Side-chain changes in a nanobody against an archaeal peptidylprolyl isomerase

The target is a peptidylprolyl isomerase from Archaea: MPMRIPGRYAHARHILVGSKSEAQAILNEITNARKPLRMFKKMARDYSKCPTAEKKGDLGEFHERQMDPAFSRQVWAQELESCDCFIKTRFGFHLIWVHSRDD

The starting nanobody, numbered sequentially along the chain, is: EVQLVESGGGLVQAGGSLRLFCAASGFTVSDYPMSWLRQAPGKRREWVALITPSGITLYADSVKDRFTISRDNAKNTVSLQMNSLKPEDTAIYFCARAQFMFPGSFEEDYKYWGQGTQVTVSS

All structures and effects on binding described here are computed, not measured.

Introducing F100D into the binder's CDR3 lowers its predicted affinity. F100 lies against target Q66, M67, D68 and F91, whereas the aspartate variant cannot be placed reliably. The change removes a ring and may also bring a negative charge too close to target D68. The starting design remains the incumbent, the best so far.

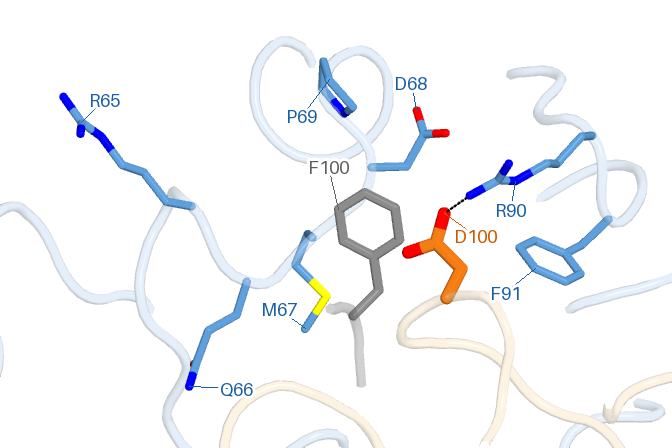
F100D near target Q66, M67, D68 and F91, with the old side chain gray, the new one orange and target residues blue. In every panel, a dashed line is a polar contact in that particular model; the text goes by what most predictions agree on, which may be fewer bonds.

With L58A in CDR2, the binder is expected to bind less tightly. Leucine rests on target P51 and T52, and with alanine no dependable complex emerges. A methyl group is probably too short to cover this patch.

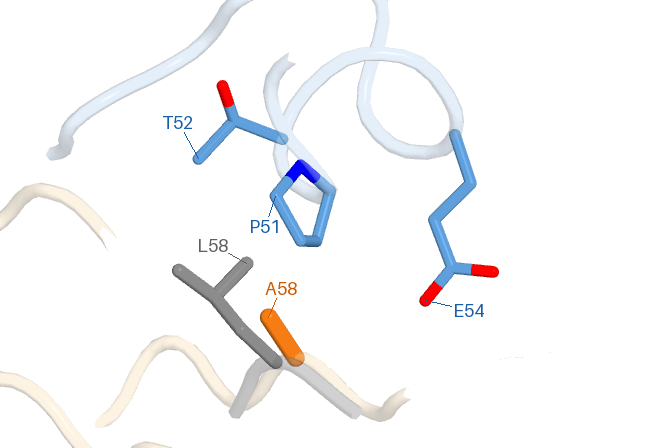
L58A beside target P51, T52 and E54.

F102V in CDR3 pushes predicted binding downward. The phenylalanine sits among target H14, M67, F71, F91 and H94, a largely aromatic pocket. The variant's binding mode is uncertain, but a small, branched valine is unlikely to fill the ring's space.

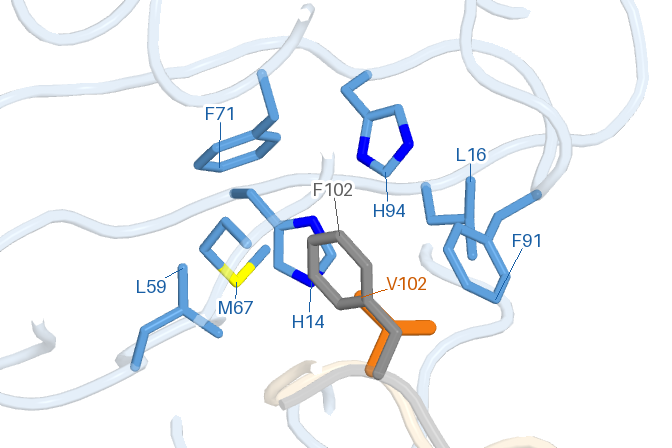
F102V among target H14, M67, F71, F91 and H94.

When F106R in CDR3 is modeled, the complex is stabilized, and this design becomes the incumbent. Phenylalanine only grazes target R90, while arginine packs against it. Arginines can stack, but the pairing also brings like charges together, so the contacts do not fully explain the gain.

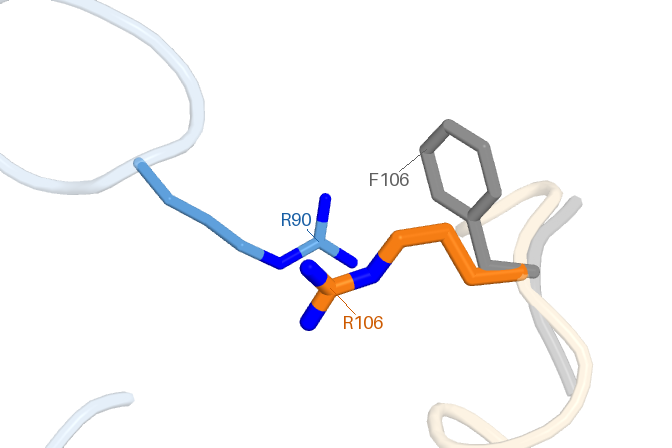
F106R beside target R90.

When F100N is introduced into the incumbent, predicted binding improves, and the change is kept. In this background the ring meets target Q66, M67, D68 and P69; asparagine instead touches M67 and F91, and binder K64 loses its packing on target E54. A ring is evidently dispensable here. Since asparagine is similar in size to aspartate, charge is a plausible reason for the loss with F100D, although the backgrounds differ.

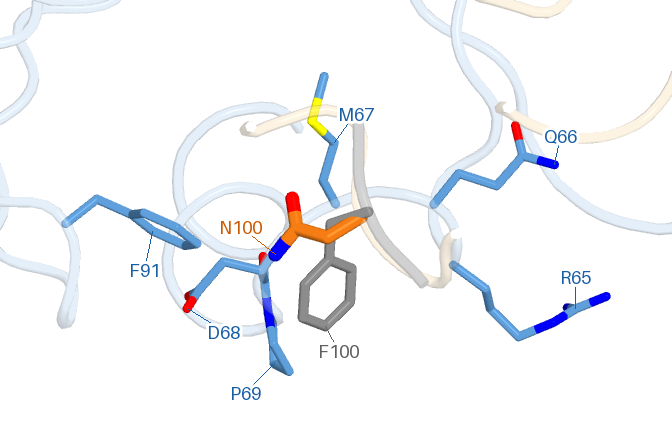
F100N near target Q66, M67, D68, P69 and F91.

Introducing P33Q into CDR1 sharply lowers predicted affinity. Proline lies against target Q66, and the glutamine variant has no reliable placement. The compact, rigid ring may both fit this spot and hold the loop in shape.

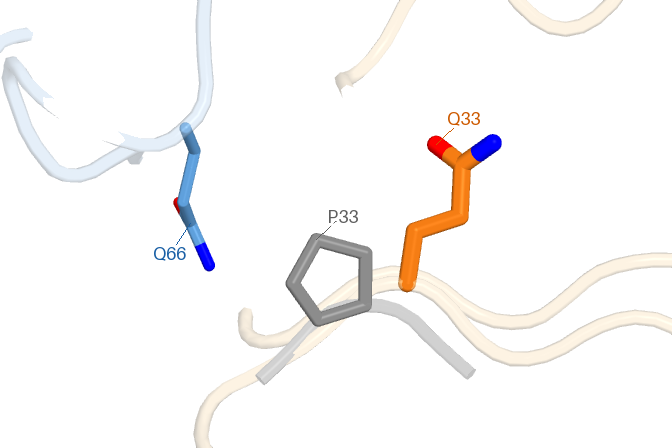
P33Q beside target Q66.

With D31L in CDR1, the binder is expected to bind more tightly, and this design becomes the incumbent. Leucine keeps the contact with target I5 and the backbone hydrogen bond to Q66, and also reaches M3. Elsewhere, binder F102 gains contact with target L59. A nonpolar side chain probably suits the methionine and isoleucine better than a carboxylate does.

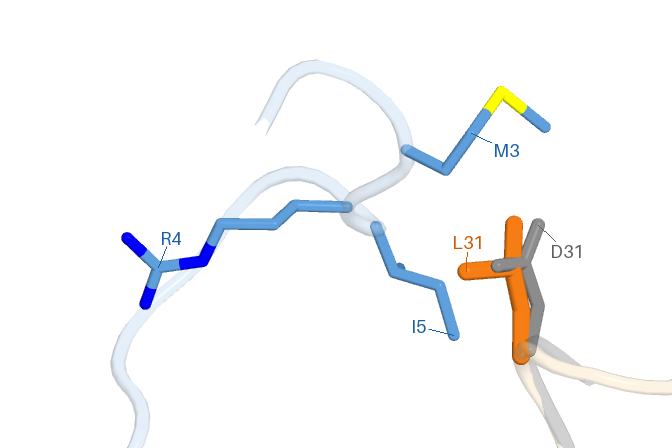
D31L beside target M3, R4 and I5.

S54L in CDR2 pushes computed binding steeply downward. Serine skims target L59, G60 and E61. Leucine presses on E61, and binder I56 loses contact with target L59. Nonpolar bulk beside an acidic residue may fit poorly and displace the loop.

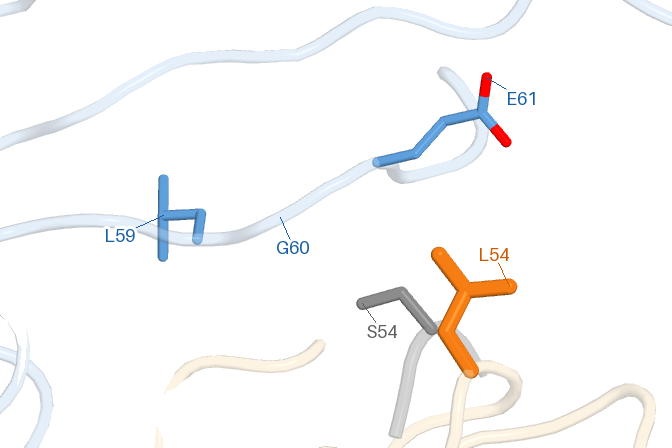
S54L beside target L59, G60 and E61.

When R106L is modeled, the complex is about as stable as before, and R106 stays. Leucine removes the like-charge pairing with target R90 but also most of the contact. These effects may offset each other; in any case, arginine does not appear essential here.

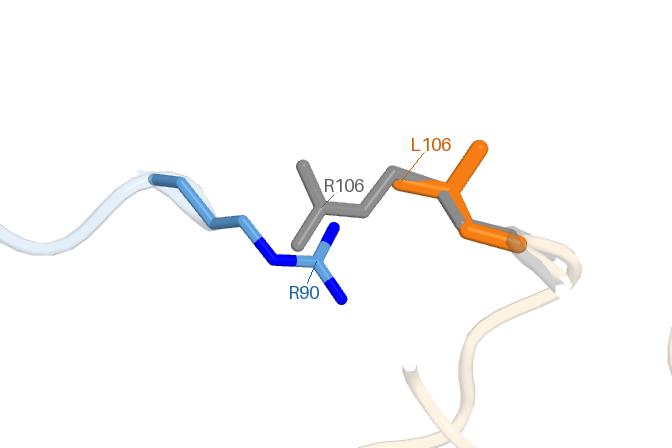
R106L beside target R90.

When T28V is introduced into the incumbent's CDR1, predicted binding is essentially unchanged, and T28 is retained. Threonine rests against target M3, which the similarly shaped valine only brushes. Neither the hydroxyl nor the closer contact seems to contribute much.

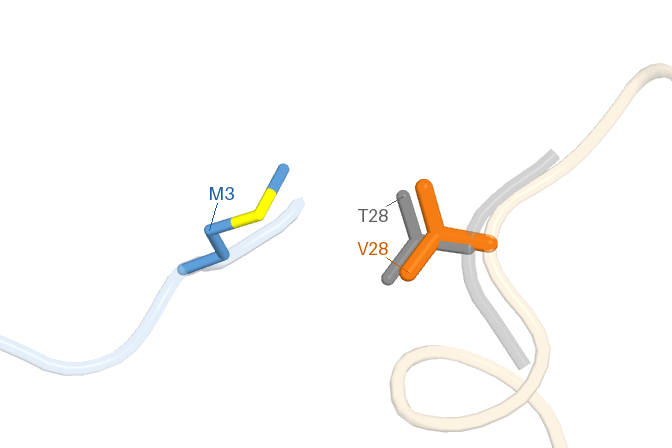
T28V beside target M3.

Introducing Y59F into the binder's CDR2 keeps its predicted affinity about level, and the incumbent stands. Both rings make only marginal contact with target P51, so the tyrosine hydroxyl appears to add little.

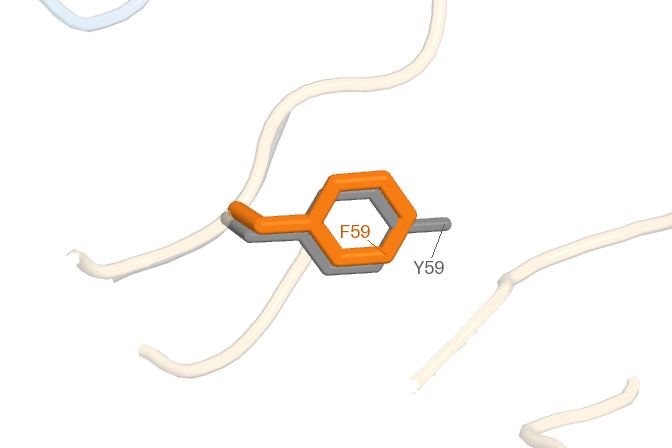
Y59F in the binder, with no target residue close enough to draw.

With P103N in CDR3, the binder is expected to bind far less tightly. Proline sits against target P51, while the asparagine variant yields no trustworthy arrangement. A polar, more flexible residue may sacrifice that contact and loosen the loop that presents binder F102.

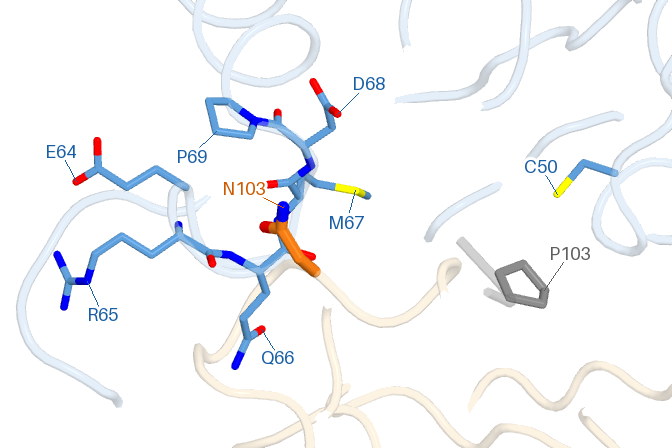
P103N laid onto the earlier design's pose, near target C50, Q66, M67 and D68.

The binder change Y59G moves predicted binding in neither direction to any real extent, and is not kept. Glycine, like tyrosine, lies just at the edge of target P51. Even removing the whole side chain seems to matter little at the interface.

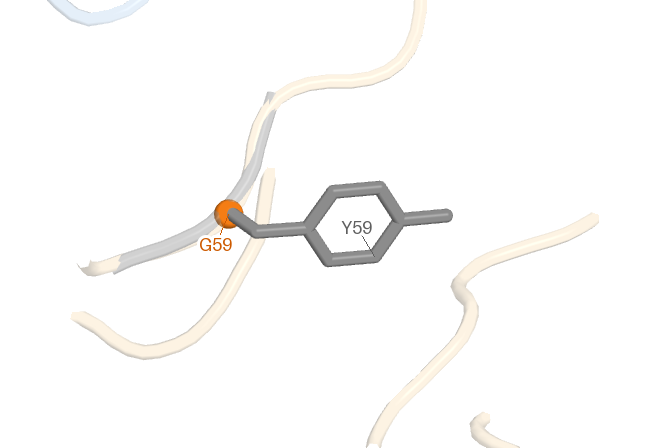
Y59G in the binder, with no target residue within drawing range.

When L31I is modeled, the complex is destabilized. Isoleucine retains the contacts with target M3 and I5 and the backbone hydrogen bond to Q66, so these do not explain the loss. Branching next to the backbone may suit the site less well than leucine's shape.

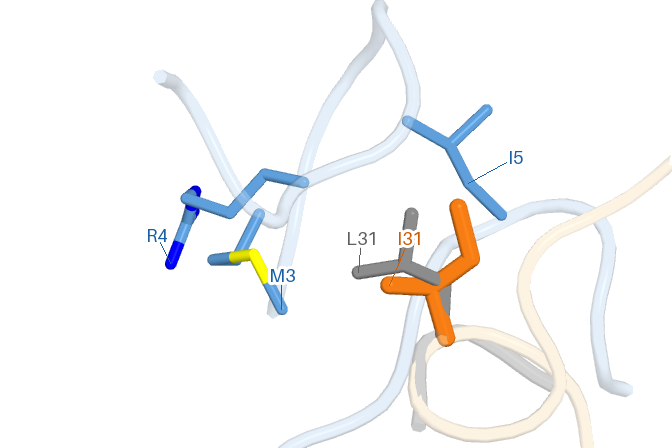
L31I beside target M3, R4 and I5.

When D109W is introduced into the incumbent's CDR3, predicted binding is greatly weakened. The salt bridge to target R90 gives way to tryptophan packing on target F91. Binder N100 and F102 lose their contacts with target F91 and L59, respectively, and binder R106 no longer holds its charge near R90. The lost ion pair and disruption by the large ring probably outweigh the new contact.

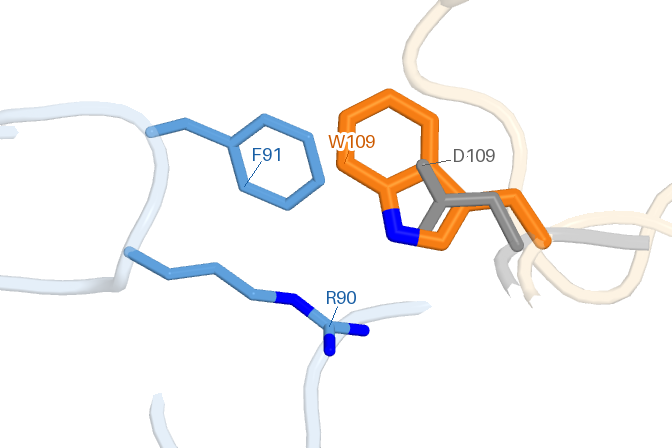
D109W beside target R90 and F91.

Introducing Y59L into the binder leaves its computed affinity much the same, and tyrosine stays. Leucine, too, scarcely reaches target P51. With phenylalanine, glycine and leucine all tolerated, this position appears peripheral.

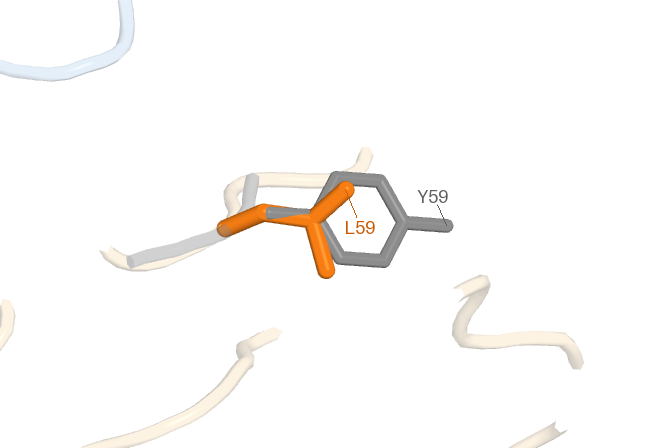
Y59L in the binder, with no target residue near enough to show.

With L31T, the binder is expected to bind much less tightly. Threonine still touches target M3 and I5 and keeps the backbone hydrogen bond to Q66, but binder Y32 loses target I5 and binder F102 loses target L59. Threonine branches like isoleucine and is smaller and more polar, which may account for its larger penalty.

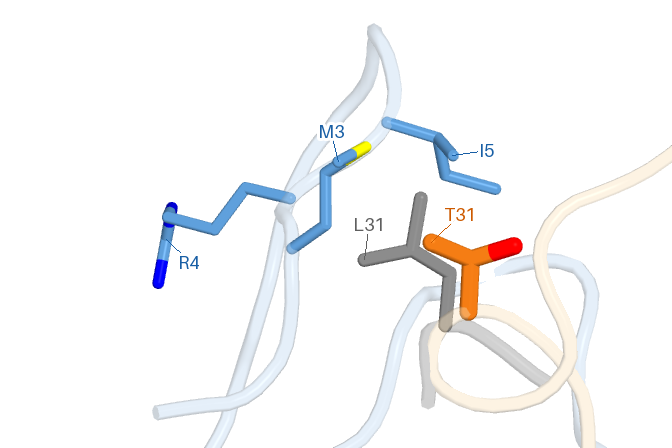
L31T beside target M3, R4 and I5.

L58H pushes predicted binding strongly downward. Histidine contacts target P51 and T52 as leucine does, and binder T57 gains a backbone hydrogen bond to target K55, but binder I56 loses target L59. Taken with L58A, this suggests that the site needs an aliphatic side chain of about leucine's size, and that an added hydrogen bond need not compensate for a poorer fit.

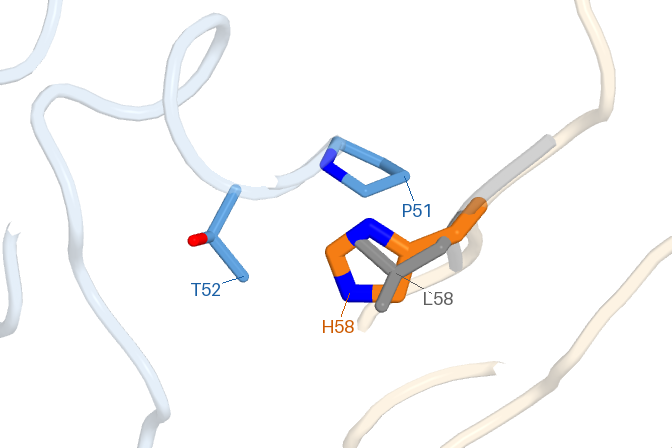
L58H beside target P51 and T52.

When M101P in CDR3 is modeled, the complex is severely destabilized. Methionine nestles against target L59, F62 and M67, and its backbone hydrogen-bonds to that of Q66. The variant cannot be positioned with confidence. Proline lacks both methionine's reach and a backbone NH, and it constrains the loop, so it may disrupt both kinds of interaction.

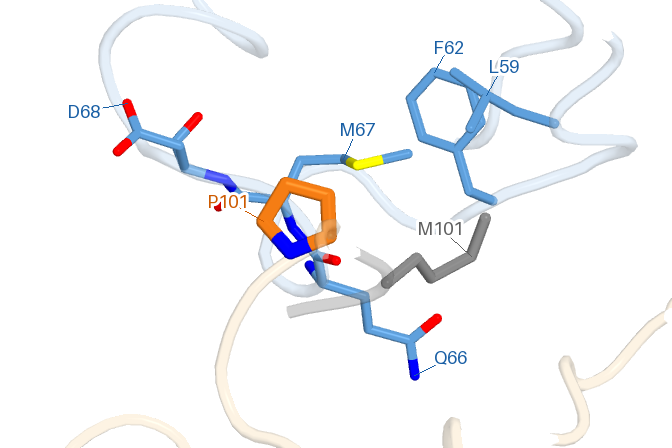
M101P laid onto the earlier design's pose, near target L59, F62, Q66 and M67.

The best design overall is D31L/F100N/F106R, predicted to bind far better than the start, with an interface modeled at moderate confidence: EVQLVESGGGLVQAGGSLRLFCAASGFTVSLYPMSWLRQAPGKRREWVALITPSGITLYADSVKDRFTISRDNAKNTVSLQMNSLKPEDTAIYFCARAQNMFPGSREEDYKYWGQGTQVTVSS

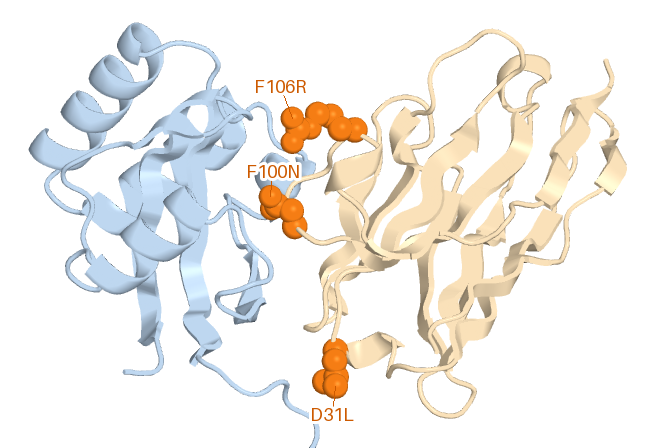
The final complex, with the target pale blue, the binder pale orange and the D31L/F100N/F106R side chains as orange spheres.

Against this target, the predictions favor a nonpolar CDR3 core: M101 on target L59, F62 and M67 with its backbone bonded to Q66, the F102 ring in the aromatic pocket, and P103 on target P51. Around that core, they favor leucine at binder position 31 for target M3 and I5, proline at 33 for target Q66, leucine at 58 for target P51 and T52, and aspartate at 109 to pair with target R90. Neutral asparagine is the best residue tried at binder position 100. At 106, arginine improves on phenylalanine, and leucine does about as well as arginine. Binder positions 28 and 59 are indifferent to the changes tried.

In the binder, the predictions disfavor negative charge at 100, aspartate or a β-branched residue at 31, nonpolar bulk at 54, a very small or polar side chain at 58, and tryptophan at 109. They also argue against shrinking F102, placing proline at 101, or exchanging the prolines at 33 and 103 for flexible amides.